Designing a minibinder against a Bacillota toxin regulator

A methionine on one strand of the target, a toxin regulator from Bacillota, is the most distinctive residue of this site, offering a flexible, nonpolar side chain near polar and charged ones. The binder is a minibinder of 92 residues. All structures and binding outcomes described here come from computational prediction, and none has been measured.

Target sequence (possibly one domain of the protein): MKQEKSTQEKEYAEYKAKMKPYEEVQLTDAKNKADAEKQRIEKENQVKAEKEAAEKKAAEEKAAEEARQKAAEAAKGYETGITYNQLARTPNDYIGKKVKFKGKVIQVLEGTTETQIRLAVNGDYDSVLYCAVPKSKTENTRILENDRITVMGISMGLLSYKSTMGGTITIPSISVDDWGQN

Starting binder: GRVRFRFPPSASADRISAFKRVLIIALYKRGITFLIEIEKNEDDGYDVTVYIKEEDGFDEDDGFDFEFDDEEARLPLDVLAERAVAAVRAVQ

A model of the two together, with the target as the first chain:
Amino acid sequence: MKQEKSTQEKEYAEYKAKMKPYEEVQLTDAKNKADAEKQRIEKENQVKAEKEAAEKKAAEEKAAEEARQKAAEAAKGYETGITYNQLARTPNDYIGKKVKFKGKVIQVLEGTTETQIRLAVNGDYDSVLYCAVPKSKTENTRILENDRITVMGISMGLLSYKSTMGGTITIPSISVDDWGQN
Amino acid sequence: GRVRFRFPPSASADRISAFKRVLIIALYKRGITFLIEIEKNEDDGYDVTVYIKEEDGFDEDDGFDFEFDDEEARLPLDVLAERAVAAVRAVQ
């Protein structure tokens, strides 16, 4: 009885040892298949993410180009040919008209809602414009004295104010829509 | 005389600047001699003050105040400017 029981345990151990390589192959194969499926899904997710990123970038580039084209088209409307002398001599004819000037900034006052500048048109100190630039247009880039800039805006007629010397100064004024450094 | 238009903080600096543009054009086209100032008020909004030339010059110490609530401050700028011109003409 003791020997027979030991013989049965030995035979079962031999069976288990014989079958163990097949069980290990099955487990390894299942793991390899699971790993391969995981890698396939990860690759698909990566390709999908790369495609989505490329599409987003392309959409952003298209929107930026459309915005540049729209801005360039709007800027053409400021090329009216209206001169400083016209603003100075017959200001009423140009109230509300679009104008474009370039010049040298000779004075800057940063106010609460606007940056107020005096612009010497083409660097001519006898042709000075008063320009009011909205705060949002100078949030990222300040306008400084001696800057050479281009302004695009709306003619507002003559502006009169008291100088610190007590005299009245009267010059053409512009409400600025946009500006850029030269 | 003078007229002061008080805006709430919901009106952005750019909106005040745009209101000033429309108001100046409207006053100028009507032949009104004026000075205009913008100051930040105690509620963090903006006051737009119009000083009107009278026979003896500008009277900067006396006038009327108008206050816009949030809803009024969002009205179209031509509507706000028309109200402002009406107020200025009433002071003349």
């Amino acid at each position: 009885m003791k020997q027979e029981k030991s013989t049965q345990e030995k035979e079962y151990a031999e069976y288990k040892a014989k079958m163990k390589p097949y069980e290990e192959v099955q487990l390894t194969d299942a793991k390899n298949k699971a790993d391969a499926e995981k890698q396939r899904i990860e690759k698909e997710n990566q390709v999908k993410a790369e495609k989505e990123a490329a599409e987003k970038k392309a959409a952003e580039e298209k929107a930026a180009e459309e915005a540049r084209q729209k801005a360039a088209e709007a800027a053409k409307g400021y090329e009216t040919g209206i001169t400083y002398n016209q603003l100075a001599r017959t200001p009423n004819d140009y109230i509300g008209k679009k104008v474009k000037f370039k010049g040298k900034v000779i004075q800057v006052l940063e106010g609460t809602t606007e940056t107020q500048i005096r612009l010497a048109v083409n660097g001519d100190y006898d042709s000075v414009l008063y320009c009011a630039v909205p705060k949002s247009k100078t949030e990222n880039t300040r306008i400084l004295e001696n800057d050479r800039i281009t302004v695009m805006g709306i003619s507002m007629g003559l502006l009169s104010y008291k100088s610190t010397m007590g005299g009245t100064i009267t010059i053409p004024s512009i409400s600025v829509d946009d500006w850029g450094q030269n | 005389g003078r007229v002061r238009f008080r805006f709430p903080p919901s009106a952005s600096a750019d909106r005040i600047s745009a209101f000033k543009r429309v108001l100046i054009i409207a006053l100028y086209k009507r032949g009104i001699t004026f000075l205009i100032e913008i100051e930040k008020n105690e509620d963090d909004g903006y006051d737009v003050t119009v000083y009107i030339k009278e026979e003896d010059g500008f009277d900067e110490d006396d006038g009327f105040d108008f206050e816009f609530d949030d809803e009024e401050a969002r009205l179209p700028l031509d509507v706000l400017a028309e109200r402002a011109v009406a107020a200025v003409r009433a002071v003349q």

The binder lays its first helix across the site. At one end, its Ala13, Asp14 and Ile16 meet the target's Thr113, Lys135 and Ser136. In the middle, the binder's Lys20 and Arg21 form salt bridges with the target's Glu114 and Asp177, respectively. Farther along, the binder's Ile24, Ile25 and Tyr28 cover the patch formed by that methionine, Met156, and Ile95. Each step mutates the reference, meaning the best design so far, and is compared with it. All mutations are in the binder's first helix.

1. The mutation A13G removes a methyl group that rests against the target's Thr113 and Lys135. With A13G, the predicted complex seems more loosely bound, and the reference stands. Glycine only grazes Thr113, and the binder's Asp14 loses its hydrogen bond to the backbone of the target's Ser136. Glycine's flexibility probably makes this end of the helix less steady.

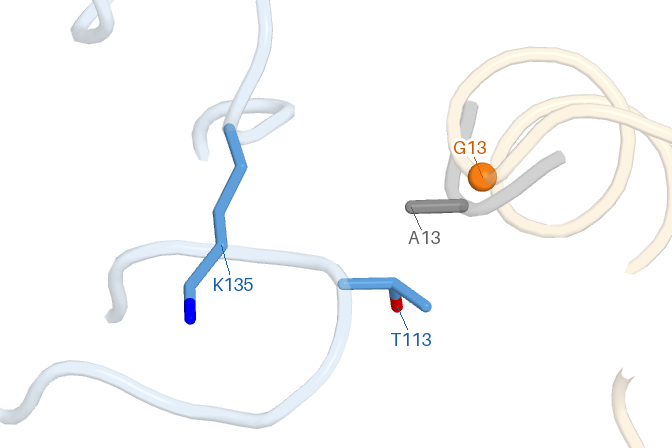
A13G beside the target's Thr113 and Lys135, with the old side chain in gray, the new one in orange and target residues in blue. Dashes in these pictures mark polar contacts in a single prediction; the text follows the consensus of the predictions, so the two can differ.

2. This step combines A18Y, at an alanine with no steady target contact, and I24V, at an isoleucine touching the target's Met156. The pair renders the binder more potent at binding the target in the model, and this design becomes the reference. Tyr18 reaches the target's Pro134, while the smaller Val24 still touches Met156. The binder's Asp14 adds contacts with the target's Ser136 and the backbone of Lys135, and the binder's Lys29 now meets Ile95. The helix may be better seated, but neither mutation can be credited alone.

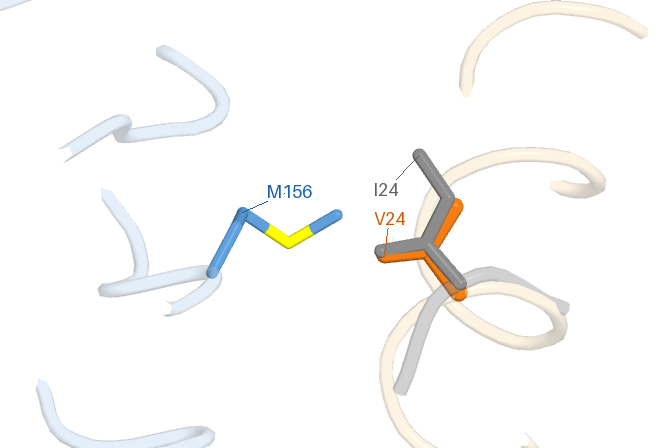
I24V beside the target's Met156.

3. R21A and Y28M are made together. Arg21 lies along the target's Ile154, Met156 and Ser175, hydrogen bonds to the side chain and backbone of Ser175, and pairs with Asp177. Tyr28 hydrogen bonds to the target's Asn92 and also touches Ile95 and Gly157. The combination is predicted to be highly unfavorable for binding and is discarded. The model cannot place the binder with confidence, so no new contacts can be described. Losing arginine's polar network is a plausible cause, though Y28M may contribute.

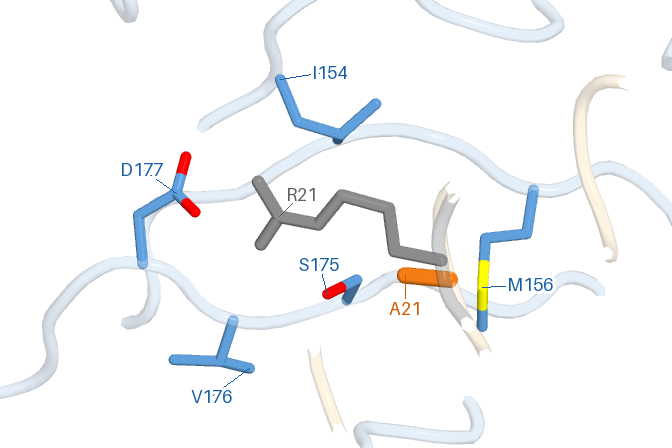
R21A with the target's Ile154, Met156, Ser175 and Asp177.

4. A13R puts a long, positive side chain in place of the alanine next to the target's Thr113 and Lys135. Predicted binding comes out weaker than for the reference, so Ala13 stays. Arginine keeps both contacts and adds a salt bridge to the target's Glu139. The contacts do not explain the result, a reminder that an extra salt bridge need not be a net gain.

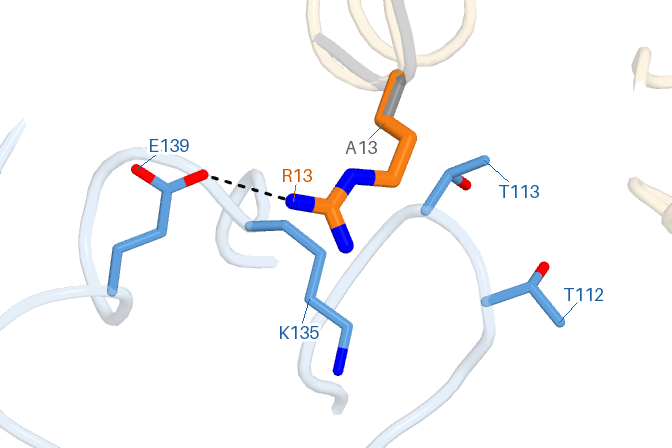
A13R with the target's Thr113, Lys135 and Glu139.

5. S17F replaces a serine that hydrogen bonds to the target's Glu114 and touches Pro134. With S17F, the modelled complex seems more tightly bound, and it becomes the reference. The ring spreads over the target's Glu114, Ala132, Val133, Pro134 and Ser175. Covering this partly nonpolar surface apparently outweighs the lost hydrogen bond, even though the binder's Tyr18 eases away from Pro134 and its Asp14 gives up the contacts gained in step 2.

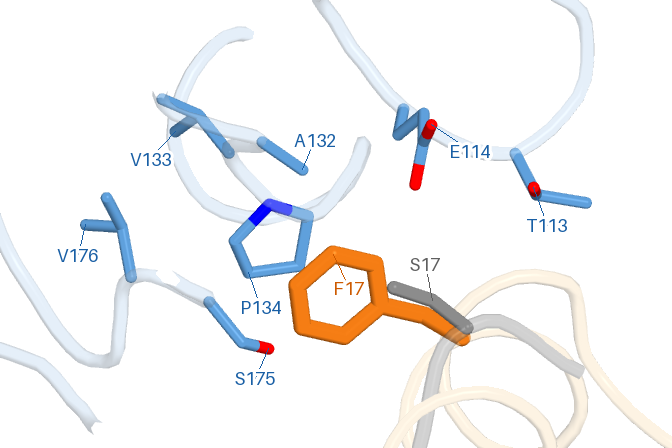
S17F with the target's Glu114, Ala132, Val133, Pro134 and Ser175.

6. Y18T exchanges a tyrosine that now only brushes the target's Pro134 and Asp177. The mutation is expected to render the binder less potent at binding the target, and Tyr18 is retained. Threonine makes no steady contact. Because so little contact is lost, the cause may lie within the binder: threonine branches close to the backbone and is poorly suited to a helix.

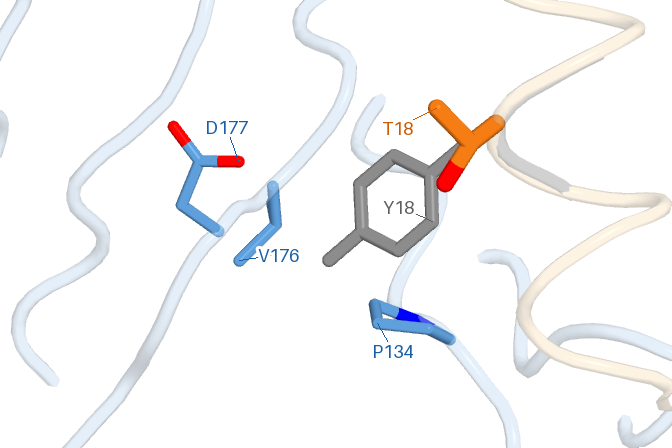
Y18T near the target's Pro134, Val176 and Asp177.

7. Y28K replaces the tyrosine that hydrogen bonds to the target's Asn92 and lies against Ile95 and Gly157. The mutation is predicted to be favorable for binding and joins the reference. Lysine keeps the Ile95 contact and trades the Asn92 bond for hydrogen bonds to the backbone of the target's Met156 and Leu158. The binder's Asp14 also settles against Ser136 again. Lysine probably suits this spot because its hydrocarbon stem can lie along isoleucine while its amino group reaches backbone carbonyl oxygens.

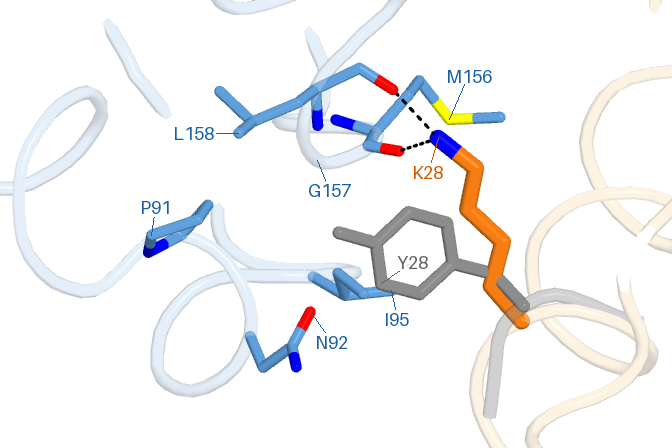
Y28K with the target's Asn92, Ile95, Met156, Gly157 and Leu158.

8. A13E introduces a negative charge where alanine touches the target's Thr113 and Lys135. Computed binding comes out about equal to that of the reference, which is kept. Glutamate only skims Thr112, Thr113 and Lys135, forming no salt bridge with the lysine. The binder's Asp14 loses part of its hold on Ser136, while its Ile38 and Tyr46 gain contact with the target's Thr112, including a hydrogen bond from the Ile38 backbone. These shifts may offset each other.

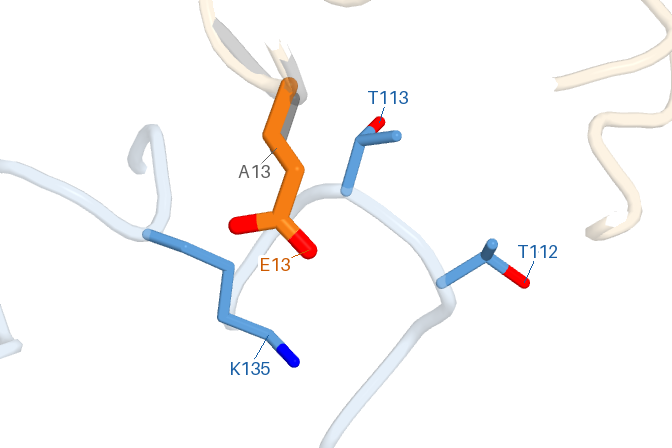
A13E with the target's Thr112, Thr113 and Lys135.

9. R21W and K29M replace the arginine that engages the target's Ile154, Met156, Ser175 and Asp177, and the lysine that touches Ile95. With both, the predicted complex seems far more loosely bound, and neither is kept. Tryptophan contacts the target's Tyr130, Ala132, Met156, Ser173 and Ser175 and still hydrogen bonds to Ser175, but the salt bridge and the bond to the serine's backbone disappear. Met29 finds no steady partner, and the binder's Asp14, Val24 and Lys28 lose their packing against Ser136, Met156 and Ile95, respectively. A bulky, neutral ring may unseat the helix, although the share due to K29M is unknown.

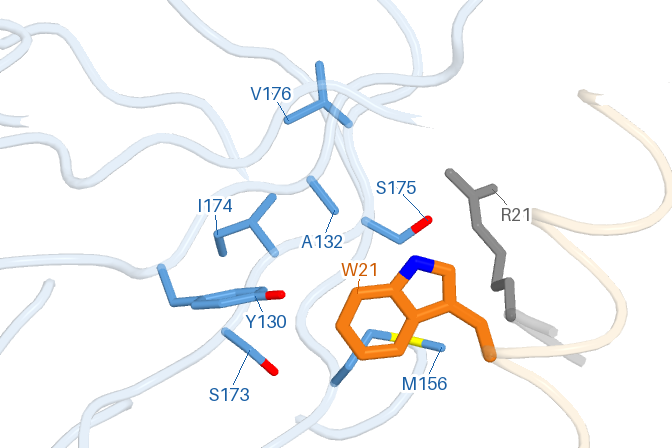
R21W with the target's Tyr130, Ala132, Met156, Ser173 and Ser175.

10. Y18L changes the tyrosine lying loosely beside the target's Pro134, Val176 and Asp177. In the model, it renders the binder neither more nor less potent at binding the target, so the reference is unchanged. Leucine has no steady contact, and the binder's Asp14 sits less closely against Ser136. Threonine also lacked contacts here, so leucine's greater preference for helices may explain why it is better tolerated.

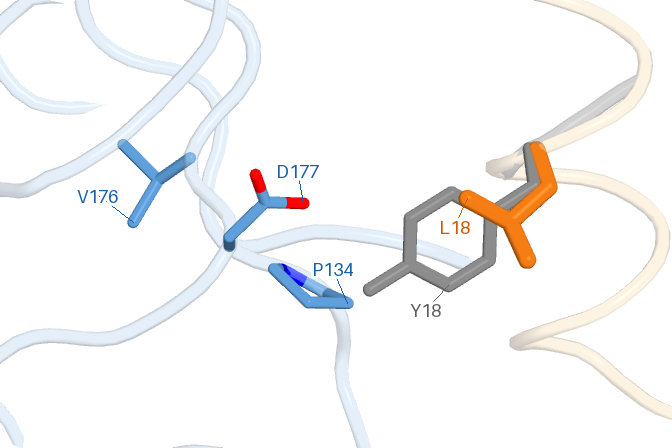
Y18L near the target's Pro134, Val176 and Asp177.

11. F17Y adds a hydroxyl to the ring covering the target's Glu114, Ala132, Val133 and Pro134. It is predicted to be neutral for binding, and Phe17 stays. Tyrosine preserves those contacts and hydrogen bonds to Ser175 and the backbone of Ala132 and Val176. The new bonds may only repay the cost of stripping water from the polar groups, leaving the ring as the useful feature.

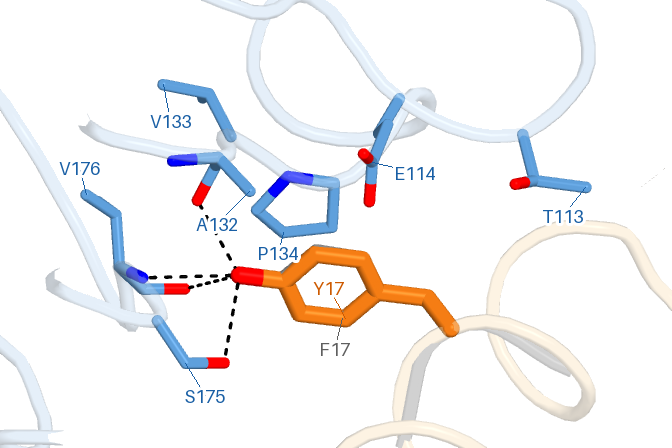
F17Y with the target's Glu114, Ala132, Val133, Pro134, Ser175 and Val176.

12. A13R is made again, now in a reference carrying Phe17 and Lys28, where Ala13 still touches the target's Thr113 and Lys135. Predicted binding comes out about equal to that of the reference, and the mutation is not adopted. Arginine touches Lys135 and pairs with Glu139 but leaves Thr113. As in step 8, the binder's Asp14 loosens from Ser136 while its Ile38 and Tyr46 engage Thr112. The difference from step 4 suggests that a mutation's effect depends on the surrounding design.

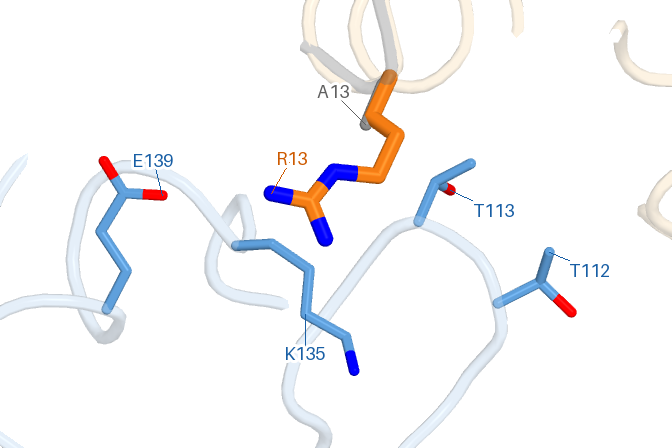
A13R with the target's Thr112, Thr113, Lys135 and Glu139.

13. F17T substitutes a small polar side chain for the ring over the target's Glu114, Ala132, Val133 and Pro134. With F17T, the modelled complex seems more loosely bound, so the reference stands. Threonine hydrogen bonds to the side chain and backbone of the target's Thr113 but keeps only Pro134 among the ring's partners. The binder's Tyr46 gains contact with Thr112, and its Asp14 sits less closely against Ser136. As with serine, hydrogen bonding seems a poor substitute for broad coverage.

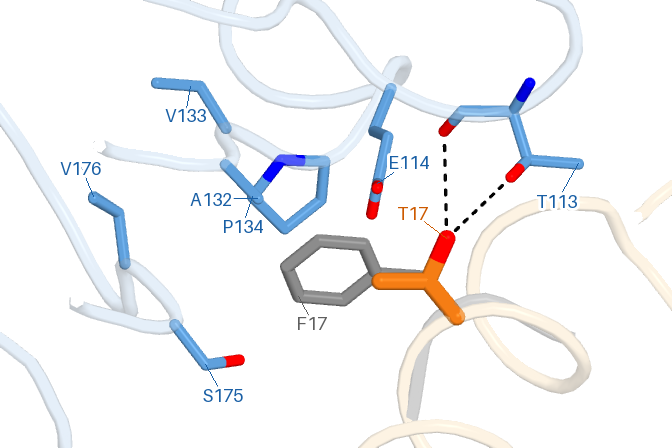
F17T with the target's Thr113, Glu114, Ala132, Val133 and Pro134.

14. I25H places a polar ring where isoleucine touches the target's Ile95 and Met156. The mutation is expected to render the binder neither more nor less potent at binding the target, and Ile25 is retained. Histidine touches only Ile95, and the binder's Lys29 loses its own contact with that residue. The lost contacts seem individually modest, perhaps because other binder residues cover the same patch.

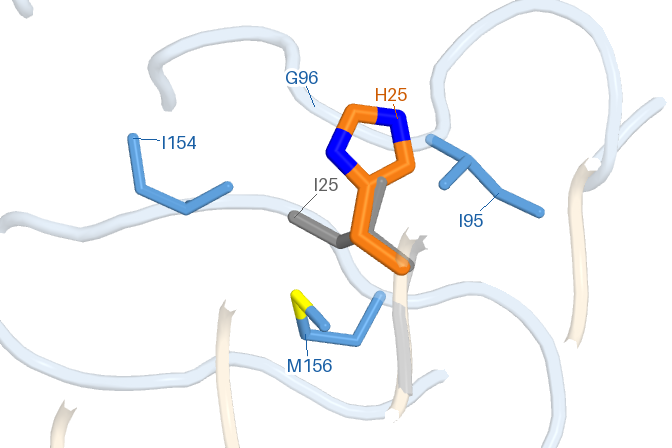
I25H with the target's Ile95 and Met156.

15. K28H and K29A change two lysines that touch the target's Ile95, with Lys28 also bonding to the backbone of Met156 and Leu158. The pair is predicted to be unfavorable for binding, and both lysines stay. His28 keeps the Ile95 contact without the backbone bonds, while Ala29 has no steady contact. Histidine may be too short to do lysine's job, which would agree with step 7, but the two effects cannot be separated.

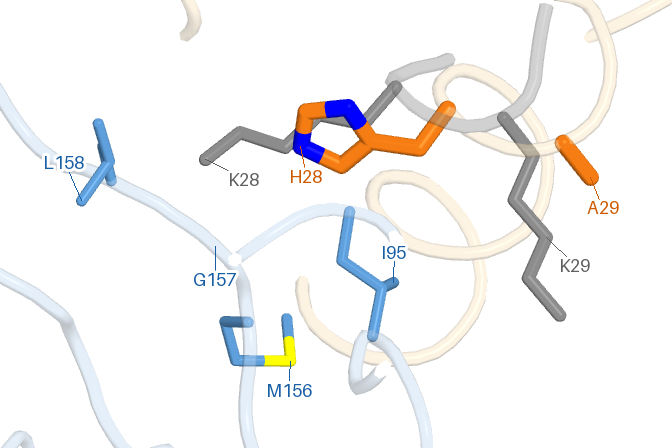
K28H and K29A with the target's Ile95, Met156, Gly157 and Leu158.

16. D14E lengthens the aspartate that rests against the target's Ser136 and hydrogen bonds to its side chain and backbone. Computed binding comes out about equal to that of the reference, which is kept. Glutamate retains only the side-chain bond, and the binder's Ala13 loses contact with the target's Lys135. This end of the interface appears to tolerate a somewhat looser fit.

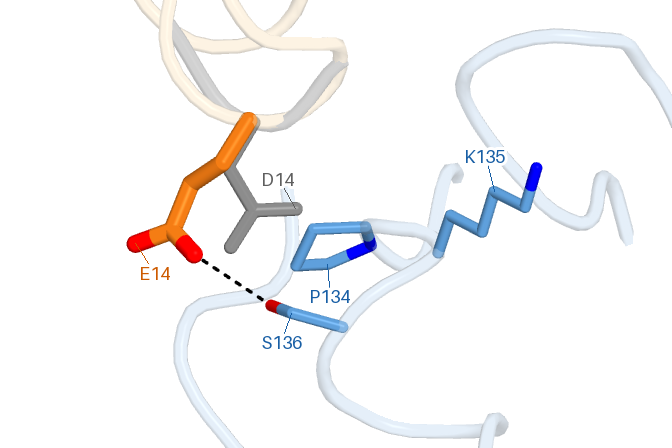
D14E with the target's Pro134, Lys135 and Ser136.

The best design is the one from step 7, carrying S17F, A18Y, I24V and Y28K. It is predicted to bind far better than the starting design, and its interface is modelled with confidence.

Final binder: GRVRFRFPPSASADRIFYFKRVLVIALKKRGITFLIEIEKNEDDGYDVTVYIKEEDGFDEDDGFDFEFDDEEARLPLDVLAERAVAAVRAVQ

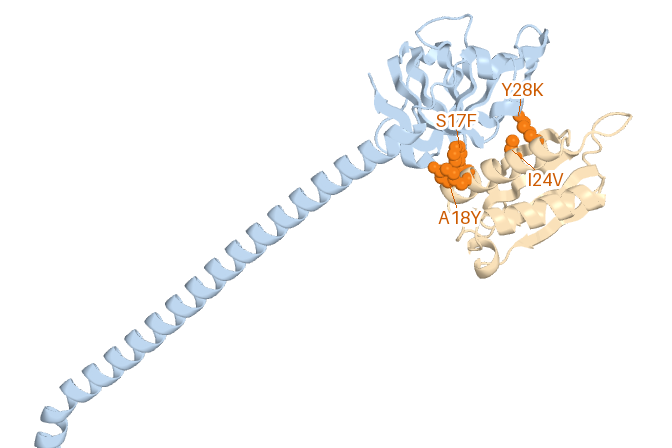
The whole final complex, with the target in pale blue, the binder in pale orange and the side chains that differ from the start as orange spheres.

For this target, the predictions favor a helix supported chiefly by binder positions 17, 21 and 28. Position 17 is best filled by phenylalanine or tyrosine, covering the target's Ala132 to Pro134. Position 28 favors lysine, which reaches the backbone of the target's Met156 and Leu158. Arginine at 21, engaging the target's Ser175 and Asp177, appears worth preserving: both designs lacking it are predicted to bind far worse, though each carries a second mutation.

Around these positions, the best model keeps the binder's Lys20 paired with the target's Glu114, and its Val24 and Ile25 against the Met156 and Ile95 patch. The predictions tolerate histidine at binder position 25, either acidic residue at 14, and tyrosine or leucine at 18. Nothing tried improves on alanine at 13. They argue against glycine at 13, threonine at 18 and small polar residues at 17, and against assuming that an added salt bridge or hydrogen bond will tighten binding.